Nanobody mutations at the surface of the toxin YoeB

The target was YoeB, the toxin of a bacterial toxin-antitoxin system, here from candidate phyla bacteria. Its sequence, which may represent a single domain, was: MEIRLSREIDQYLKKIKKKDKKLFKRIVKQFALFKIDPKHRSLRVHKLSGRLKNYWSISISKDIRIIYLLRREDEAYFFDIGTHDEVYRK

The binder was a nanobody with this starting sequence: EVQLVESGGGVVQPGRSLRLSCAASGFAFILANMHWVRQAPGKGLEWIGNINPLDITNYNPSLKSLVTISRDDSTNTLYLQMNSLRAEDTAIYYCARGRGLFGSRDIDYLDSWGKGTLVTVSS

A model of the two together, with the target as the first chain:
Amino acid sequence: MEIRLSREIDQYLKKIKKKDKKLFKRIVKQFALFKIDPKHRSLRVHKLSGRLKNYWSISISKDIRIIYLLRREDEAYFFDIGTHDEVYRK
Amino acid sequence: EVQLVESGGGVVQPGRSLRLSCAASGFAFILANMHWVRQAPGKGLEWIGNINPLDITNYNPSLKSLVTISRDDSTNTLYLQMNSLRAEDTAIYYCARGRGLFGSRDIDYLDSWGKGTLVTVSS
């Protein structure tokens, strides 16, 4: 699975790498796992519903999820991030 | 499309230092485990080392004192600093992307490669 990031997610990760190394390490582990096995239980994959029905989410920490869509059979585009409530309120 | 473009090669005198660059595009560089590999004339591929997304480096023990790998996530650039160059360091130097977090010496674990940059150490 190829991973692509929106500009916003890329900038977020650069900020977290500088400011919160413990969180960044967790994020790196989740993406490494997603690249090998995007359906792995530890990712807690969800297909979103309603107005977000074409999107998916994975857990990157206890409270934080990241949203993606599949652009090709082998490419995931990650474009939005937030707490559980922030992601599902949208 | 994944692209890796090495630069900074050329002819240098023995004892000098040289820094190589690798410009990356088409993938999430900040999440990538990046490697340097070299191939001397008439020889096989020799793994130099890697740097993971956490800035942790691993080096080929035979080269550890001579090289430093670094990354700049703001410009999506990988670097190789080489010091005290010798004639035996003459090689094509490749930038490569690893499949996972591990710093593997197994070059079969590298999924994308640049075209290389030639370094010639000669008086």

Residues are numbered sequentially along each chain, not by an antibody scheme. All structures and outcomes came from computation, and none from experiment.

The site combined a strand of the target, Glu2 to Leu5, with a helical surface where Leu13, Phe24, Val28, Phe31 and Ala32 lay among several lysines. The starting nanobody approached it with all three CDR loops and part of its framework. Each candidate was compared with the parent sequence, meaning the best design up to that point.

1. P53D, in CDR2, was predicted to come out behind the parent sequence. Like Pro53, aspartate made a backbone hydrogen bond to target Lys17 and touched target Val28. Contacts shifted elsewhere, with binder Leu31 leaving target Leu5 and Val28 despite some gains across the loops. A charge may have been a poor match for the nonpolar valine.

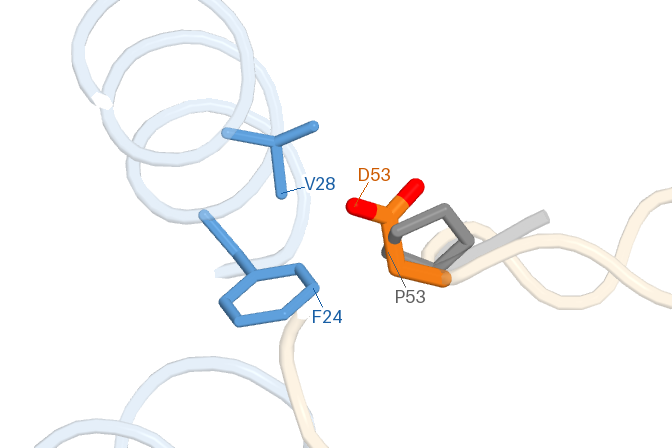
P53D beside target Phe24 and Val28, with the old side chain gray, the new one orange and target residues blue. Each close-up shows one of several predicted models, with close polar atoms joined by dashes; the description keeps to bonds found in a majority of the models.

2. P53Y, when compared with the parent sequence, produced looser predicted binding. Tyrosine kept the proline's contacts and also reached target Phe24 and Lys25, but binder Leu31 lost target Leu5 and Leu13. The larger ring seemed to gain local packing at the expense of CDR1.

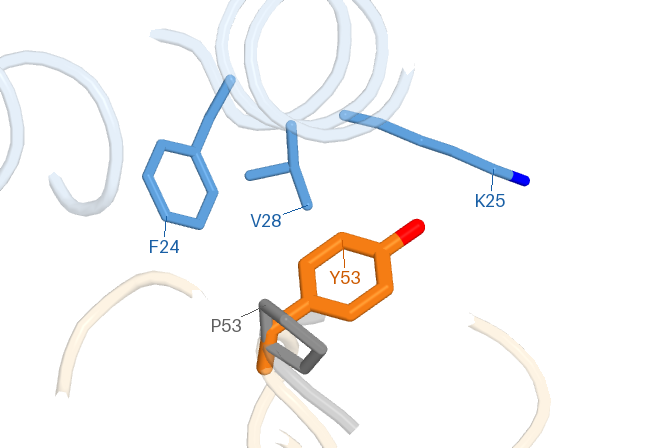
P53Y with target Phe24, Lys25 and Val28.

3. The modelled interaction between the target and the L54K variant suffered greatly. Leu54 of CDR2 had rested against target Phe24 and Lys25, whereas the variant could not be placed reliably. A positive charge probably suited neither the aromatic ring nor the neighboring lysine.

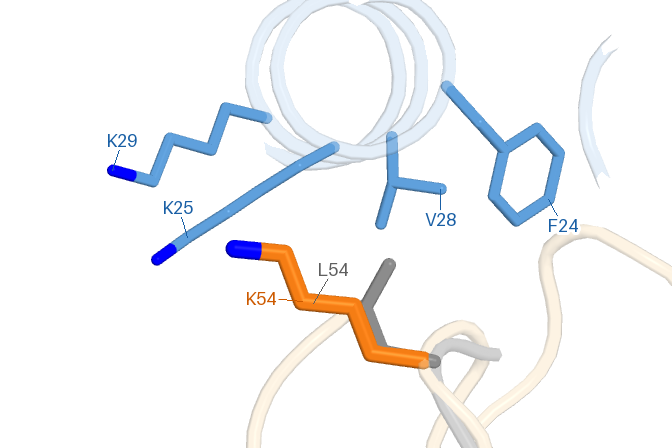
L54K laid onto the parent's pose, with target Phe24, Lys25, Val28 and Lys29.

4. D55F, also in CDR2, was expected to fall far behind the parent sequence. Asp55 had formed a salt bridge with target Lys17, and with phenylalanine no dependable binding arrangement emerged. This suggested that the charge pair helped anchor the loop, although the added bulk could also have mattered.

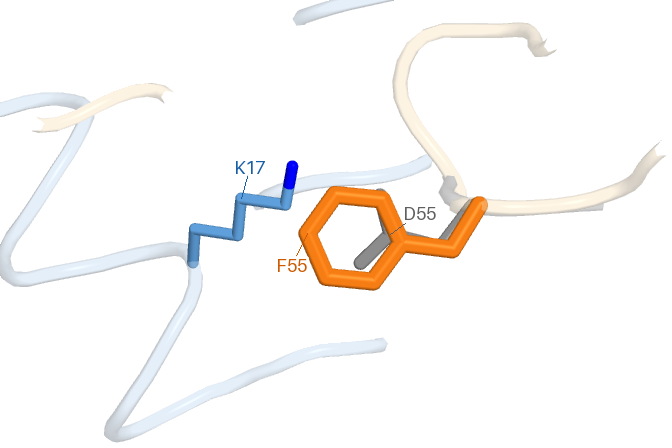
D55F with target Lys17.

5. R97G, in CDR3, gave predicted binding about equivalent to the parent's, and was not kept. Arg97 had paired with target Glu2 while sitting near the like charge of target Lys35. Glycine made no lasting contact, so the loss of an attraction may have been offset by relief from a repulsion.

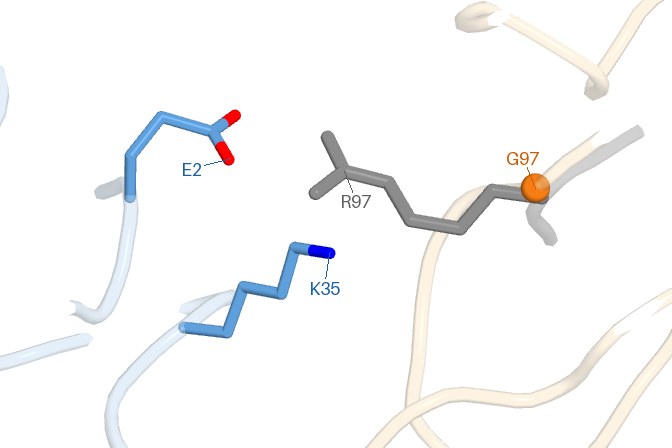
R97G with target Glu2 and Lys35.

6. With T57R, the computed interaction was essentially unaffected. Neither threonine nor arginine at this CDR2 position engaged the target consistently, which probably explained why the added charge mattered so little. Thr57 stayed.

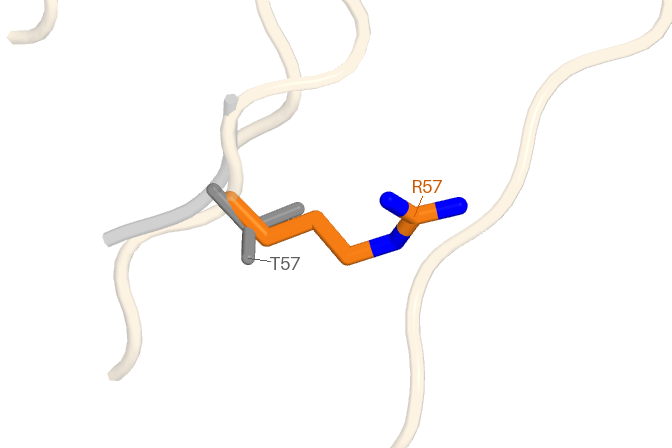
T57R, with no target residue near enough to be drawn.

7. D106S, in CDR3, was predicted to come out ahead, and it entered the parent sequence. Neither residue held a stable contact with the target, but packing changed elsewhere. Binder Leu54 and Phe102 gained target Val28, binder Leu31 lost it, and binder Leu101 exchanged it for target Phe31. The benefit was presumably indirect, perhaps through the way CDR3 settled.

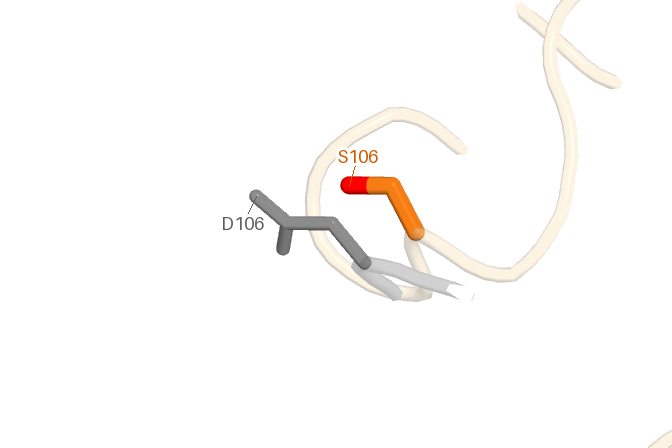
D106S, with no target residue within drawing range.

8. A28T, in CDR1, produced looser predicted binding than the new parent. Threonine kept the alanine's contact with target Leu5 and added a hydrogen bond to the backbone of target Ile3. However, binder Leu31 lost its own contact with that leucine, so the extra bond may not have compensated for disturbed packing.

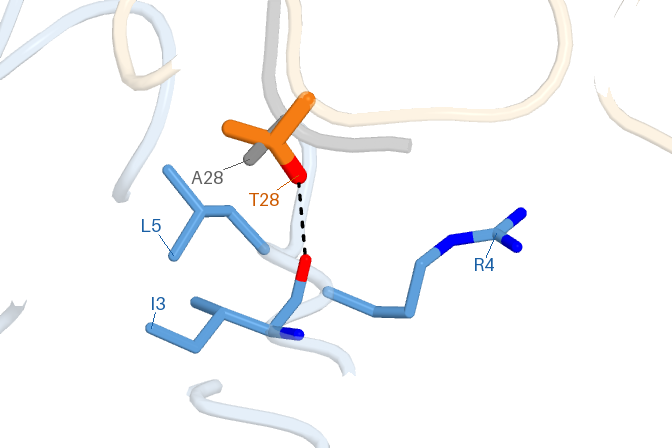
A28T with target Ile3, Arg4 and Leu5.

9. The modelled interaction with the F102L variant benefited, and the mutation was carried forward alongside D106S. Phe102 of CDR3 had lain across target Val28, Lys29 and Ala32, while leucine touched only Val28. The contacts alone did not explain the gain, though a smaller aliphatic side chain may have fitted the helix more easily.

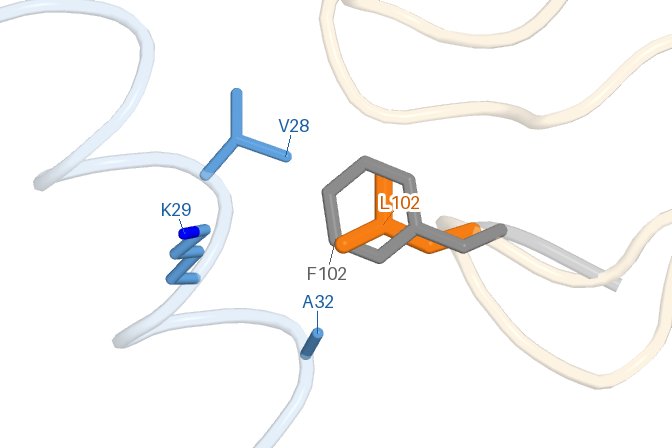
F102L with target Val28, Lys29 and Ala32.

10. L102Y was expected to trail this updated parent. Tyrosine gave up the leucine's contact with target Val28 without finding a steady replacement, and binder Leu101 lost target Lys35. Together with the previous candidate, this suggested that leucine suited the position better than an aromatic ring.

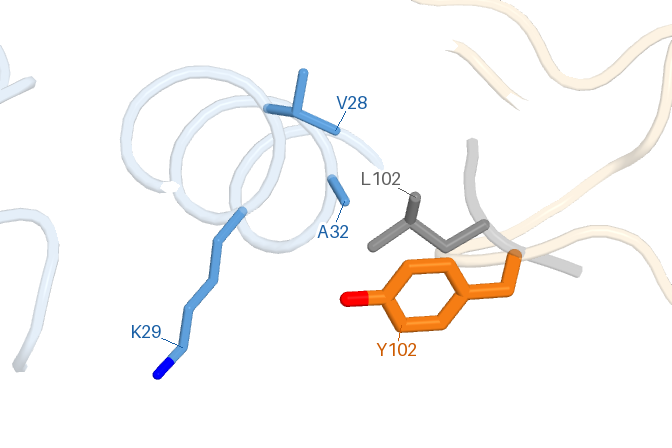
L102Y with target Val28, Lys29 and Ala32.

11. A28K, set against the parent sequence, produced much looser predicted binding. Ala28 had sat against target Leu5, but the lysine variant yielded no trustworthy placement. A long, charged side chain was probably hard to accommodate where a methyl group had met the strand.

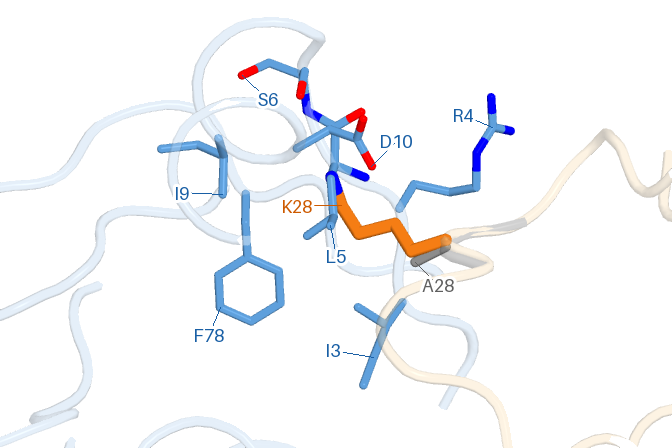
A28K laid onto the parent's pose, with target residues including Ile3, Arg4, Leu5 and Asp10.

12. The computed interaction with the A28Y variant suffered. Tyrosine retained target Leu5, hydrogen-bonded to its backbone, and both touched and hydrogen-bonded to target Arg4. Meanwhile, binder Asp73 lost its backbone hydrogen bond to target Lys14, and binder Arg97 lost its salt bridge to target Glu2. Making room for the ring may have displaced the nanobody.

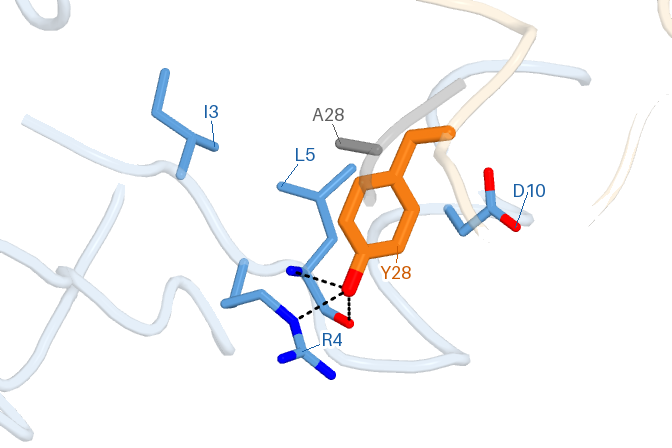
A28Y with target Ile3, Arg4, Leu5 and Asp10.

13. P53L was predicted to finish far behind the parent sequence. Leucine preserved the contacts with target Lys17 and Val28 and added target Phe24, while binder Leu54 lost Val28. So small a change hardly accounted for so large a penalty. Since aspartate and tyrosine had also lost ground, proline's constrained backbone may have been shaping CDR2.

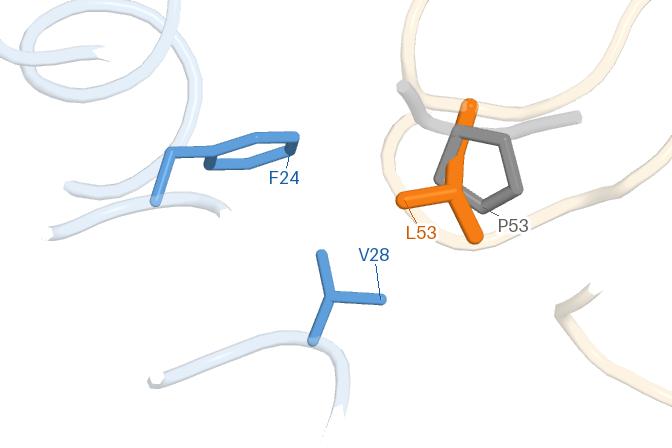
P53L with target Phe24 and Val28.

14. R99K, in CDR3, gave modelled binding comparable to the parent's, and was not adopted. Both side chains only grazed target Lys35, and a new backbone hydrogen bond from binder Gly26 to target Arg4 brought no evident advantage. Keeping the same charge at the edge of the interface apparently changed little.

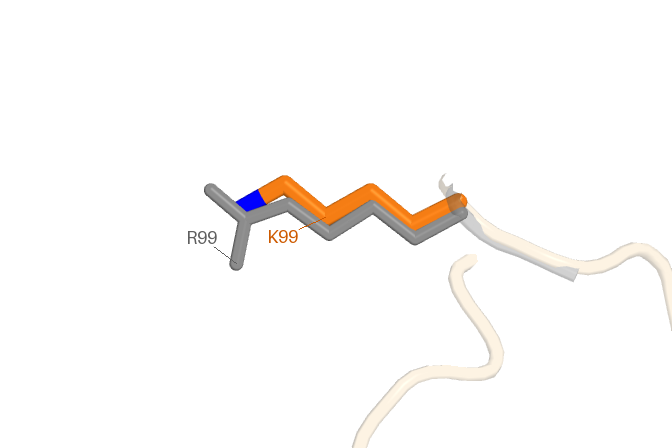
R99K, with no target residue close enough to appear.

15. With L31V, in CDR1, the predicted interaction weakened. Leu31 had spanned target Leu5, Leu13 and Phe31, whereas valine reached only Phe31. Both residues are hydrophobic, but valine is shorter, so reach appeared to matter in this patch between strand and helices.

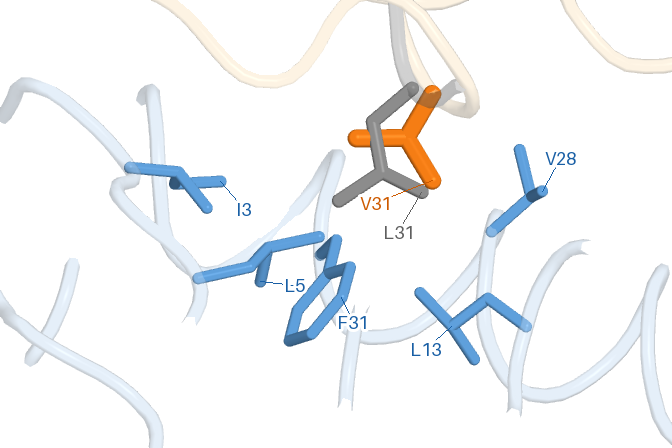
L31V with target Ile3, Leu5, Leu13, Val28 and Phe31.

16. L54R was expected to come out far behind the parent sequence. Leu54 by then covered target Phe24, Lys25 and Val28, and the arginine variant had no reliably defined complex. As with lysine, the likely difficulty was a positive charge on a nonpolar patch bordered by target lysines.

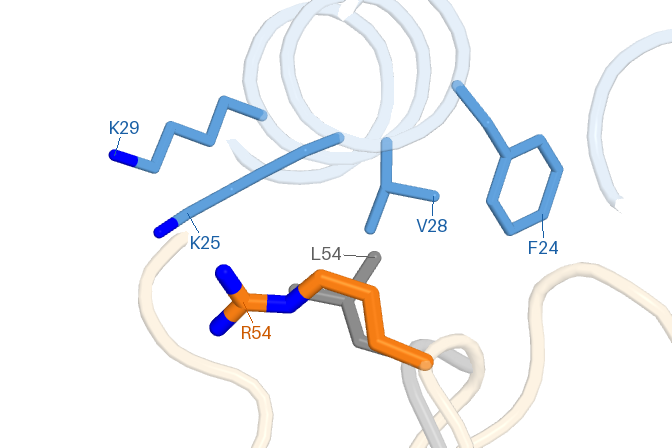
L54R laid onto the parent's pose, with target Phe24, Lys25, Val28 and Lys29.

17. R97H produced looser computed binding than the parent sequence. Histidine made no persistent contact, so the salt bridge to target Glu2 disappeared, and binder Leu101 also came away from target Phe31, Ala32 and Lys35. Glycine had removed the same bridge harmlessly in an earlier parent, which made disrupted CDR3 packing the more plausible cause.

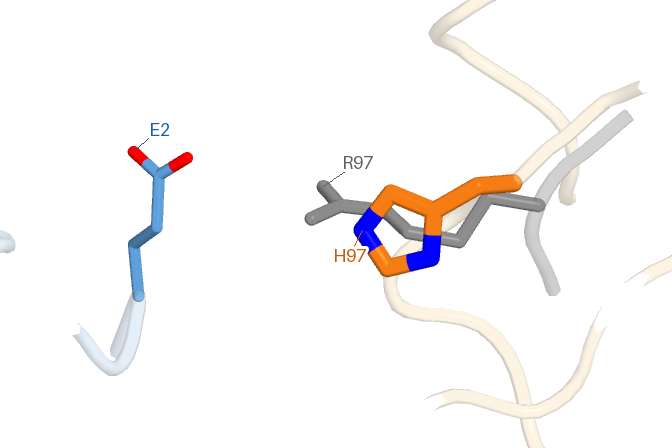
R97H with target Glu2.

18. The modelled interaction with the L54P variant suffered heavily. Proline kept target Phe24 and Lys25, lost Val28, and took over the backbone hydrogen bond to target Lys17 from binder Pro53. Binder Asp111 gained a salt bridge to target Lys35, but binder Leu31 and Leu101 lost target Leu5 and Phe31, respectively. Consecutive prolines may have reshaped CDR2 and shifted the wider interface.

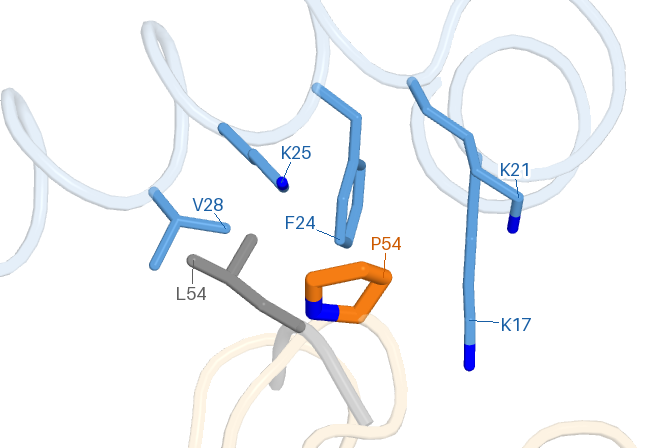
L54P with target Lys17, Lys21, Phe24, Lys25 and Val28.

19. L54I was predicted to come out about level with the parent sequence, so Leu54 remained. Isoleucine lay against the same target residues, Phe24, Lys25 and Val28. The position seemed to need an aliphatic side chain of this size, with the exact branching less important.

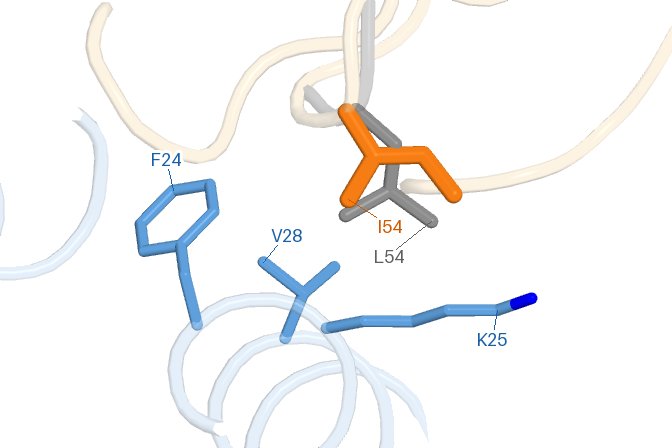
L54I with target Phe24, Lys25 and Val28.

The best design overall was D106S+F102L, which had a confidently modelled interface and was predicted to bind far better than the starting nanobody. Its sequence was: EVQLVESGGGVVQPGRSLRLSCAASGFAFILANMHWVRQAPGKGLEWIGNINPLDITNYNPSLKSLVTISRDDSTNTLYLQMNSLRAEDTAIYYCARGRGLLGSRSIDYLDSWGKGTLVTVSS

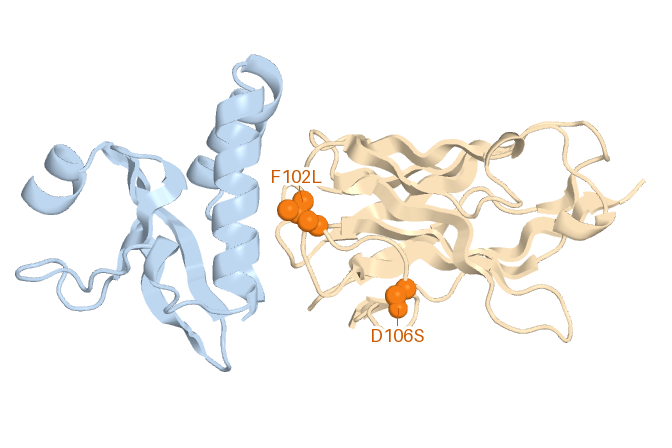
The whole final complex, with the target pale blue, the binder pale orange and the side chains that differ from the start as orange spheres.

Against this target, the predictions favored closely fitting aliphatic side chains on the nonpolar surface. In CDR1, that meant a small Ala28 against target Leu5, and a Leu31 long enough to span target Leu5, Leu13 and Phe31. In CDR2, it meant Pro53 followed by leucine or isoleucine over target Phe24, Lys25 and Val28. In CDR3, they preferred leucine at 102 against target Val28, and serine over aspartate at 106, outside direct contact. Binder Ile30 and Leu101 also supplied packing, although neither was varied.

Among the charged positions, the predictions favored keeping binder Asp55 opposite target Lys17, which also paired with the untested framework residue Asp73. Binder Arg97 and its bridge to target Glu2 appeared less essential, provided that CDR3 packing survived. The binder changes they disfavored were a positive charge or proline at 54, replacement of Pro53, larger residues at 28, a shorter one at 31, histidine at 97 and aromatic rings at 102. New local contacts often brought no predicted benefit when existing ones were lost elsewhere.